Computed redesign of an antibody Fv against the small subunit of exodeoxyribonuclease 7

The target was the small subunit of exodeoxyribonuclease 7 from an unclassified member of the Planctomycetota, part of an enzyme that degrades single-stranded DNA. The binder was an antibody Fv, a heavy-chain variable domain paired with a light-chain one. The verdicts on binding below rest on how the interfaces scored in predicted structures, and neither structures nor outcomes were measured. Residues are numbered sequentially along each chain as shown.

Target sequence: MADNNISSLSFEQAIKKLTDIVGKIENGQISLEQSLAQYEQGMELIKHCRAILQKAEKKIEEISKEKEK

Starting design: VH: QVQLQESGPGLVKPSETLSLTCTVSGYSNILFRIWGWIRQPPGKGLEWIGSITALEGTYYNPSLKTRVTISVDTSKNQFSLKLSSVTAADTAVYYCARDNKSILLALLLGGIAFGIWGQGTMVTVSS VL: QSALTQPPSASGSPGQSVTISCTGTSSDIGGYGYVSWYQQHPGKAPKLMIYEVSKRPSGVPDRFSGSKSGNTASLTVSGLQAEDEADYYCSSDESPFVPVFGGGTKLTVL

Backbone model:
Amino acid sequence: MADNNISSLSFEQAIKKLTDIVGKIENGQISLEQSLAQYEQGMELIKHCRAILQKAEKKIEEISKEKEK
Amino acid sequence: QVQLQESGPGLVKPSETLSLTCTVSGYSNILFRIWGWIRQPPGKGLEWIGSITALEGTYYNPSLKTRVTISVDTSKNQFSLKLSSVTAADTAVYYCARDNKSILLALLLGGIAFGIWGQGTMVTVSS
Amino acid sequence: QSALTQPPSASGSPGQSVTISCTGTSSDIGGYGYVSWYQQHPGKAPKLMIYEVSKRPSGVPDRFSGSKSGNTASLTVSGLQAEDEADYYCSSDESPFVPVFGGGTKLTVL
Repeated sequence: MADNNISSLSFEQAIKKLTDIVGKIENGQISLEQSLAQYEQGMELIKHCRAILQKAEKKIEEISKEKEK
Repeated sequence: QVQLQESGPGLVKPSETLSLTCTVSGYSNILFRIWGWIRQPPGKGLEWIGSITALEGTYYNPSLKTRVTISVDTSKNQFSLKLSSVTAADTAVYYCARDNKSILLALLLGGIAFGIWGQGTMVTVSS
Repeated sequence: QSALTQPPSASGSPGQSVTISCTGTSSDIGGYGYVSWYQQHPGKAPKLMIYEVSKRPSGVPDRFSGSKSGNTASLTVSGLQAEDEADYYCSSDESPFVPVFGGGTKLTVL
């Protein structure tokens, strides 16, 4: 199941965990079932990373609008 | 060491279906990568045909989309190309290739970069 | 969508530097689109030389370098050698997972 602490990870921490997951899958030492479980956790990490990036994009947009005024 | 090998008929008659298979060796986790087909007409440049991820779907060149099917057979460690209704314009060397990133990193970072290629197979469309 | 434009040819003498351009649009190179470069010798499959604009796969010499500015990407080959004579193709995604290739540049070593 997804790690319930994913939402607390920084962008950099999430990237590190995602890289570790990729390594496990590519290593070939875990079963297909285990690889699919790692993939699912990876998808949750990607979702978290995208949310952080979207929040940053909104902040940059706000700063740009202030400068226009 | 990961290797890709194209196979299929080298000669196809006009209006028929071109069918090629790429066999993957030295890599067993075909589900977790992006696999592509690229072609090159004699003396011309490279043209991306399409890509498949078994977990996230198939992507096709818009100019070929109505004639192209790409599929994967995980049990045989293979993926395949079918191009229907061929004409002389489909004469080319056909390559299979693997993106250099795992599907997870590709979904996050974007950008297709084919790091491993088959040797290519010439397909001629002629009566 | 947009095509990537490369000069049809480029040339240099051994030991010199040559830069090959690849011009796209704000939808690919000029936006978030990464750029990759492929080398192809006659009768051979393409080989990935640069990905993510400037990164080299293992085994590619550091005399191959990549960059981008605005809508234009560049491949620079320094210390030019005879075996660098080949066709070079750029690529960038015009939308997610939809790559497009440039028309190719024939690099001649004089």

In its predicted pose, the starting design sat on helical parts of the target on either side of a loop at G28. All of its listed contacts came from the heavy chain. The third heavy-chain loop supplied a run of greasy side chains. L104 reached the most target residues, lying against L18, V22, Y39, G42, M43 and I46. L105 touched L18 and V22, I103 met Y39, L107 met M43, and L108 met I46. S102 rested on V22, and the backbone of L107 made a hydrogen bond to R50. The first heavy-chain loop added F32, set among the target's I25, S35, L36 and Y39, and R33, which formed a salt bridge with E26. Y27 also bonded to and packed against E26, while N29 made a hydrogen bond to the backbone of I25. From the second loop, L55 lay on Y39 and E56 made a hydrogen bond to the same tyrosine.

The first round tested heavy-chain L105G. In the starting design, L105 in the third loop lay against the target's L18 and V22, two aliphatic residues. With L105G, the overall complex was predicted to be far more loosely bound, so the starting design remained the best so far. The model gave no dependable placement for the loop around G105, so no new contacts can be read. The likely reason is that glycine has no side chain with which to cover those two greasy residues.

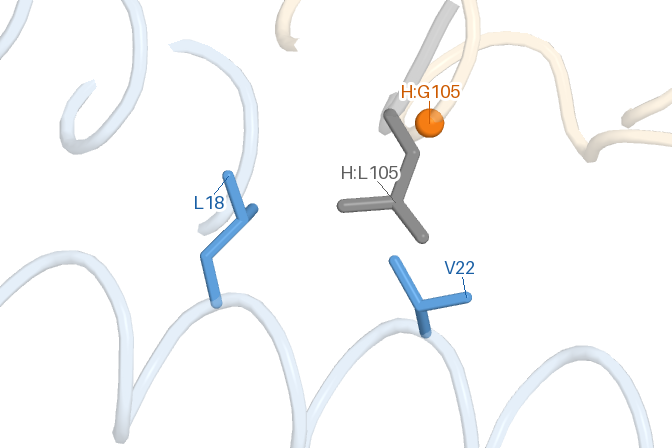
Close-up of heavy-chain L105G, with the old side chain in gray, the new one in orange and the target's L18 and V22 in blue. These views use one predicted model apiece and draw its polar contacts as dashes; the text goes by what most predictions agree on, which may be fewer bonds.

The second round paired two edits, heavy-chain T53S and light-chain Y32M. T53 is in the second heavy-chain loop and Y32 in the first light-chain loop, and neither had a steady contact with the target. For binding to the target, the pair was predicted to be favorable, by a plain margin, and both edits were carried forward into the best design so far. Neither S53 nor M32 gained a steady target contact, so the contacts do not explain the gain. Nor can it be said which of the two edits mattered, since they were only tried together.

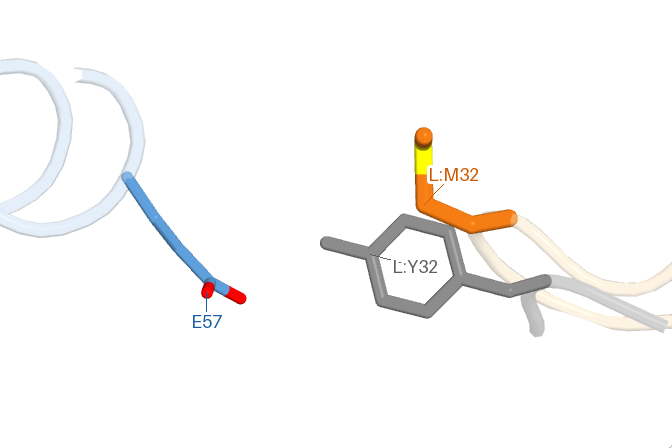
Close-up of light-chain Y32M, with the old side chain in gray, the new one in orange and the target's E57 in blue.

The third round tested heavy-chain L104D. L104 is in the middle of the third loop, and in the best design so far it touched L18, V22, Y39, G42, M43 and I46 of the target. Relative to that design, L104D was predicted to make the binder a much poorer one for this target, and the edit was dropped. The new pose was too uncertain to give contacts for D104. A negative charge set against a mostly greasy patch would be costly to bury, which probably accounts for the loss.

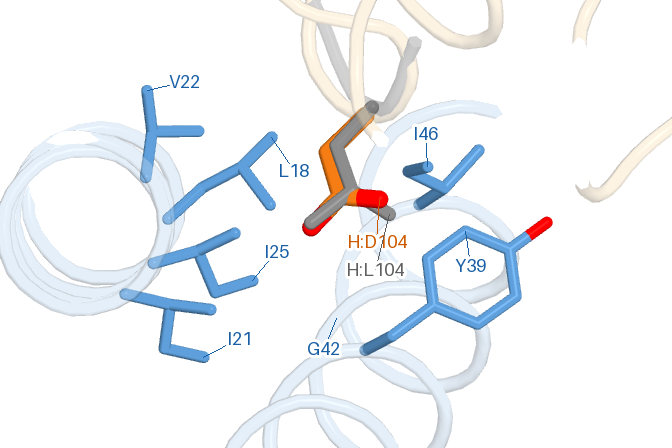
Close-up of heavy-chain L104D, with the old side chain in gray, the new one in orange and the target's L18, I21, V22, I25, Y39, G42 and I46 in blue.

The fourth round tested heavy-chain F32S. F32, in the first loop, packed against the target's I25, S35, L36 and Y39. With F32S, the predicted affinity of the binder for the target fell steeply, and the best design so far kept its phenylalanine. No reliable position was modelled for S32 at the interface. Serine is small and polar, so it probably could not replace the broad greasy surface that the aromatic ring had offered.

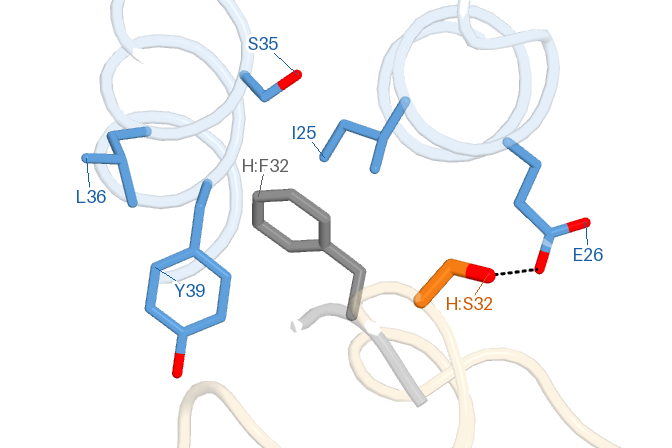
Close-up of heavy-chain F32S, with the old side chain in gray, the new one in orange and the target's I25, E26, S35, L36 and Y39 in blue.

The fifth round returned to position 104 with heavy-chain L104Y. The leucine there still held its place against L18, V22, Y39, G42, M43 and I46. Owing to L104Y, the complex was predicted to weaken greatly, and the leucine stayed. The contacts of Y104 could not be read with any confidence. Tyrosine is uncharged, so charge cannot be the reason here. Its larger ring, or its hydroxyl, may simply have suited the space less well than leucine did.

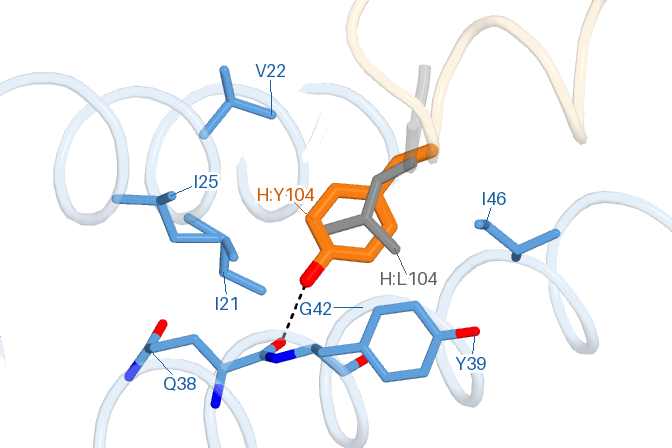
Close-up of heavy-chain L104Y, with the old side chain in gray, the new one in orange and the target's I21, V22, I25, Q38, Y39, G42 and I46 in blue.

The sixth round tested heavy-chain S102A. S102, near the start of the third loop, rested on the target's V22 and made no listed hydrogen bond. With S102A, the overall complex was predicted to be more tightly bound, and the edit was carried forward into the best design so far. In the new model A102 lay against E26 instead of V22. One small contact had replaced another, which does not settle the matter. Losing a hydroxyl that had no listed partner at the interface may have helped.

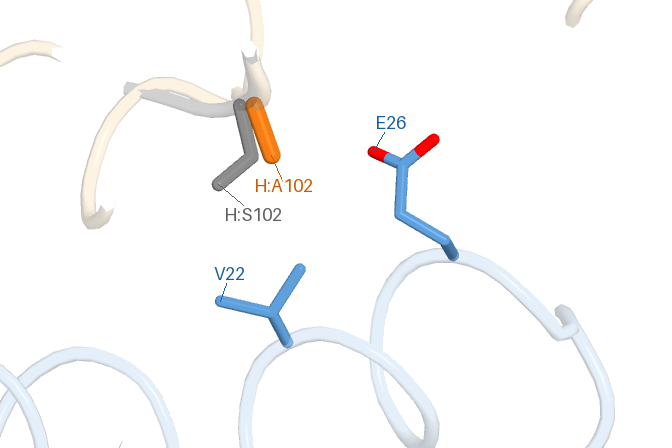
Close-up of heavy-chain S102A, with the old side chain in gray, the new one in orange and the target's V22 and E26 in blue.

The seventh round tested heavy-chain L104E. The leucine being replaced had the same six target neighbors as before: L18, V22, Y39, G42, M43 and I46. For binding to the target, L104E was predicted to be strongly unfavorable, and it was not kept. The model again left the new side chain without a trustworthy position. Glutamate is longer than aspartate but carries the same negative charge, and the likely problem is the same one, a charge placed where the surroundings are mostly greasy.

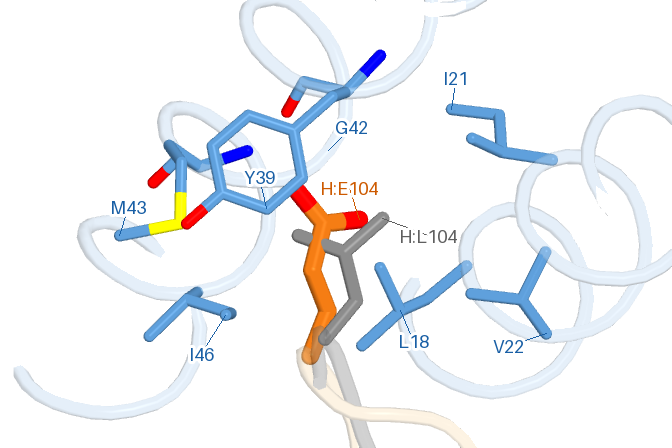
Close-up of heavy-chain L104E, with the old side chain in gray, the new one in orange and the target's L18, I21, V22, Y39, G42, M43 and I46 in blue.

The eighth round tested heavy-chain L104F, which exchanges one greasy side chain for another. L104 touched the same target residues, L18, V22, Y39, G42, M43 and I46. Relative to the best design so far, L104F was predicted to make the binder a far poorer one for the target, and leucine was retained. There were no dependable contacts to report for F104. Phenylalanine has neither a charge nor a hydroxyl, so greasiness alone does not seem to be enough here. The size and shape of the ring are the probable difficulty.

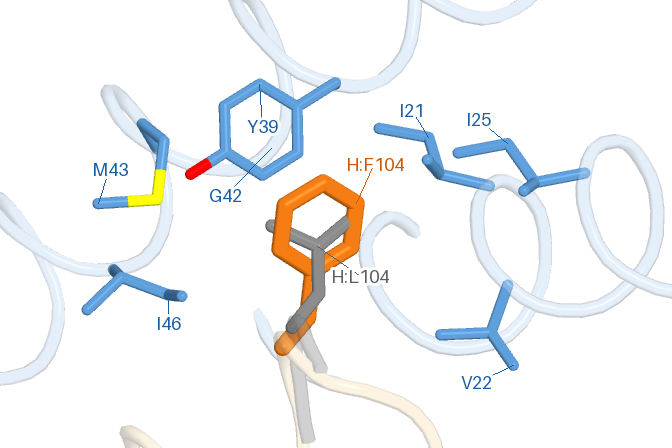
Close-up of heavy-chain L104F, with the old side chain in gray, the new one in orange and the target's I21, V22, I25, Y39, G42, M43 and I46 in blue.

The ninth round combined heavy-chain R33Y and heavy-chain L107Y. R33, in the first loop, formed the salt bridge with the target's E26. L107, in the third loop, packed on M43 and I46, while its backbone made the hydrogen bond to R50. With the two edits together, the predicted affinity for the target fell by a large margin, and neither was kept. This time the contacts could be read. Y33 kept a hydrogen bond to E26 but not the salt bridge, and Y107 kept M43 and the backbone bond to R50 but lost I46. Giving up the pairing of opposite charges is a plausible cost, though the round cannot divide the blame between the two positions.

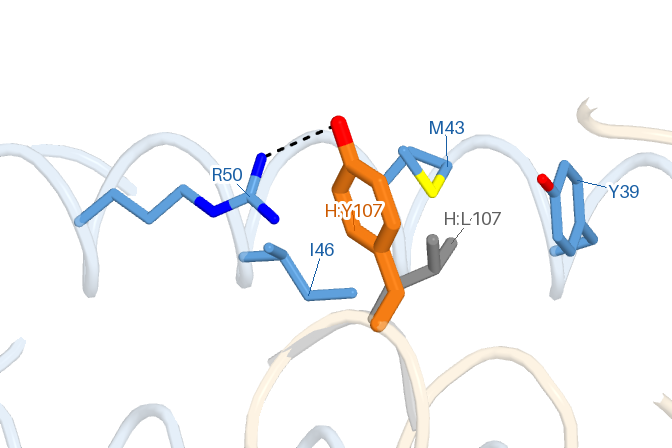
Close-up of heavy-chain L107Y, with the old side chain in gray, the new one in orange and the target's Y39, M43, I46 and R50 in blue.

The tenth round tested heavy-chain I103L. I103, beside L104 in the third loop, packed against the target's Y39. Owing to I103L, the complex was predicted to strengthen, and the edit was carried forward into the best design so far. L103 still packed on Y39, with no new partner. The two side chains are equally greasy and differ only in where they branch, so leucine's shape may fit a little better against the tyrosine, but the contact list alone does not show why.

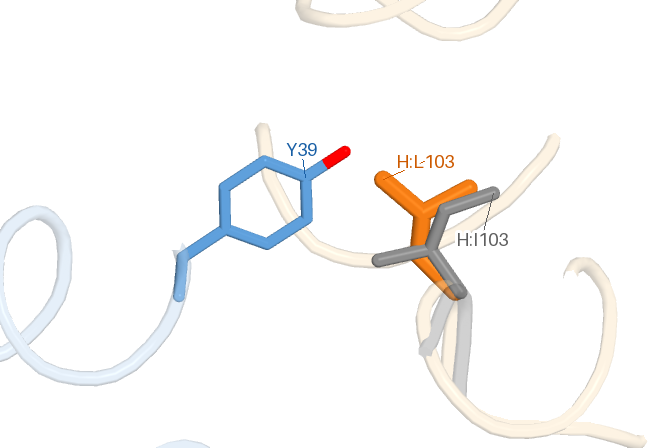
Close-up of heavy-chain I103L, with the old side chain in gray, the new one in orange and the target's Y39 in blue.

The eleventh round combined heavy-chain L104Y and heavy-chain L108D. L104 touched L18, V22, Y39, G42, M43 and I46, and L108, further along the same loop, packed on I46. With this pair, the overall complex was predicted to be far more loosely bound, and the best design so far stood. Neither new side chain was placed with confidence. L104Y had already done badly by itself, so the result says little about L108D, although an acid facing isoleucine would not be expected to help.

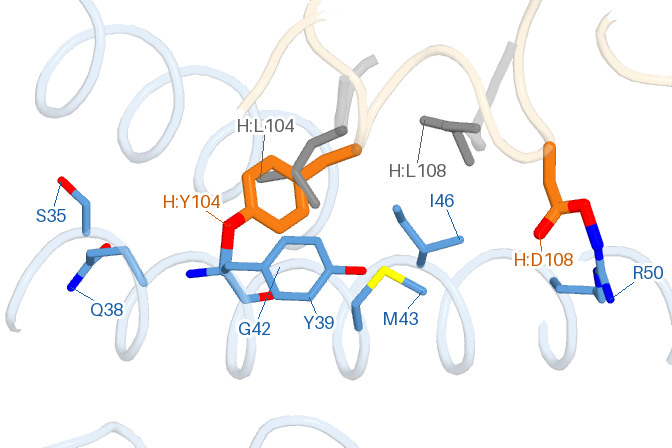
Close-up of heavy-chain L104Y and L108D, with the old side chains in gray, the new ones in orange and the target's S35, Q38, Y39, G42, M43, I46 and R50 in blue.

The twelfth round moved to the light chain with G30R. G30 is in the first light-chain loop and had no steady contact with the target. For binding to the target, light-chain G30R was predicted to have no real effect, and the best design so far was left unchanged. R30 found no steady target contact either. Long and charged as it is, the arginine probably has nothing within reach to act on.

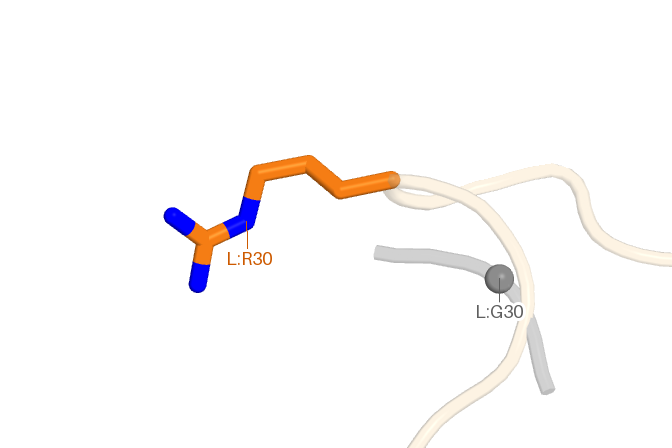
Close-up of light-chain G30R, with the old binder laid onto the new pose, the old residue in gray and the new one in orange; no target residue is close enough to be drawn.

The thirteenth round tested heavy-chain K101H. K101 sits at the start of the third loop's run of contacts but had no steady contact of its own. Relative to the best design so far, K101H was predicted to make an equivalent binder of the target, and it was not adopted. H101 did not touch the target steadily, though elsewhere L108 now packed on I15. That extra contact brought no clear predicted benefit, and a side chain that stays off the target would be expected to matter little.

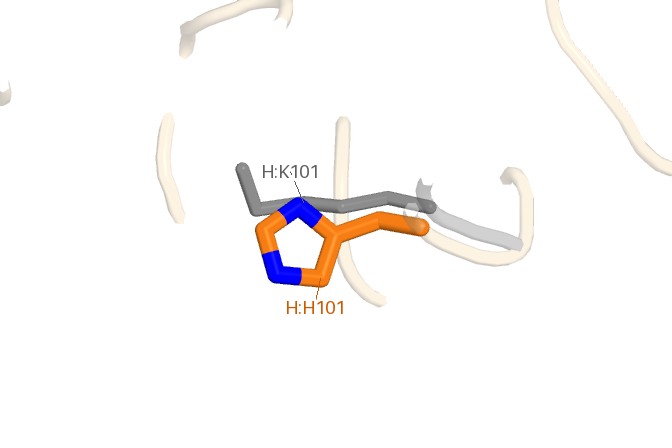
Close-up of heavy-chain K101H, with the old side chain in gray and the new one in orange; no target residue is close enough to be drawn.

The fourteenth round combined light-chain G30R with light-chain G33Y. Both glycines are in the first light-chain loop, and neither had a steady contact with the target. With the two edits, the predicted affinity for the target stayed about where it was, and the best design so far was kept. Neither R30 nor Y33 made a steady contact. Even two much larger side chains in this loop appear to lie too far from the target to count.

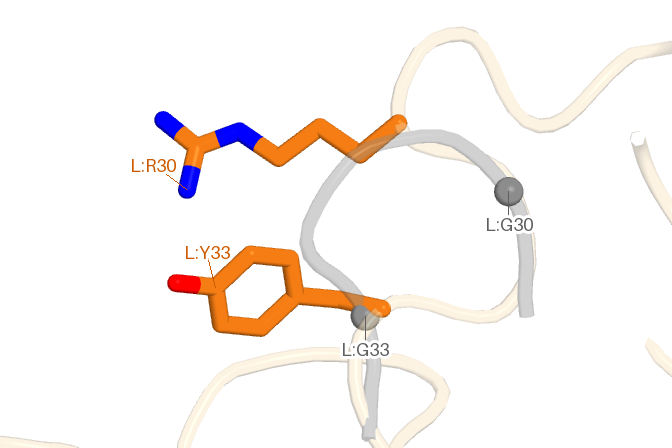
Close-up of light-chain G30R and G33Y, with the old binder laid onto the new pose, the old residues in gray and the new ones in orange; no target residue is close enough to be drawn.

The fifteenth round combined heavy-chain L55G and heavy-chain L104F. L55, in the second loop, packed on the target's L36 and Y39, and L104 held its usual six neighbors, L18, V22, Y39, G42, M43 and I46. Owing to this pair, the complex was predicted to weaken greatly, and both leucines were kept. No contacts could be trusted for G55 or F104. L104F had been just as unfavorable a prediction alone, so the part played by L55G, which removes a greasy side chain, remains unknown.

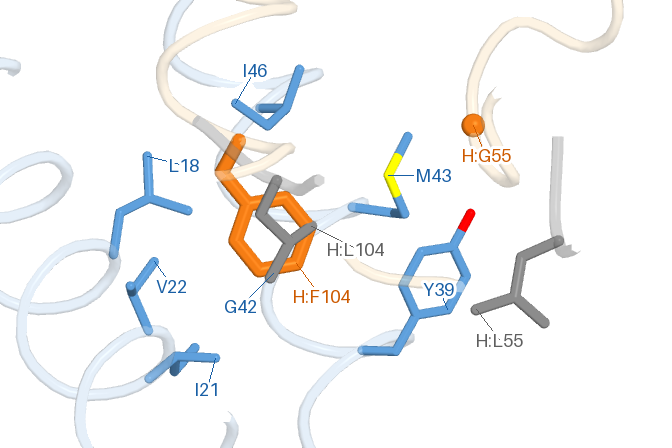
Close-up of heavy-chain L104F and L55G, with the old side chains in gray, the new ones in orange and the target's L18, I21, V22, Y39, G42, M43 and I46 in blue.

The overall best was therefore the design that came out of the tenth round, carrying heavy-chain T53S, S102A and I103L with light-chain Y32M. It was predicted to bind far better than the starting design, through a confidently modelled interface.

Final design: VH: QVQLQESGPGLVKPSETLSLTCTVSGYSNILFRIWGWIRQPPGKGLEWIGSISALEGTYYNPSLKTRVTISVDTSKNQFSLKLSSVTAADTAVYYCARDNKALLLALLLGGIAFGIWGQGTMVTVSS VL: QSALTQPPSASGSPGQSVTISCTGTSSDIGGMGYVSWYQQHPGKAPKLMIYEVSKRPSGVPDRFSGSKSGNTASLTVSGLQAEDEADYYCSSDESPFVPVFGGGTKLTVL

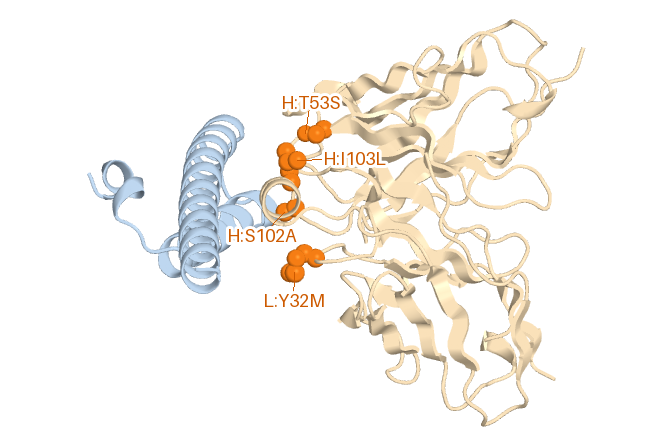
The whole final complex, with the target in pale blue, the binder in pale orange and the side chains that differ from the start shown as orange spheres.

Taken together, the predictions favor a binder that meets this target with a greasy heavy-chain third loop. Position 104 is the clearest case: leucine is favored amid L18, V22, Y39, G42, M43 and I46, while acids and aromatic rings are both to be avoided. At 105 the predictions favor keeping leucine over glycine, at 103 leucine over isoleucine against Y39, and at 102 alanine over serine. In the first heavy-chain loop, F32 is favored over serine because a large greasy side chain suits I25, L36 and Y39. An arginine at 33 makes good sense opposite the acidic E26, but its replacement was tried only alongside L107Y, so its own weight is unproven. The same caution applies to L107, L55 and L108, whose greasy contacts look worth keeping but were never tested singly. Light-chain positions 30 and 33 and heavy-chain K101 seem to offer little, since the changes tried there made no clear difference. The gain from heavy-chain T53S with light-chain Y32M is a reminder that residues without a steady target contact can still shift a prediction, for reasons the contacts do not reveal.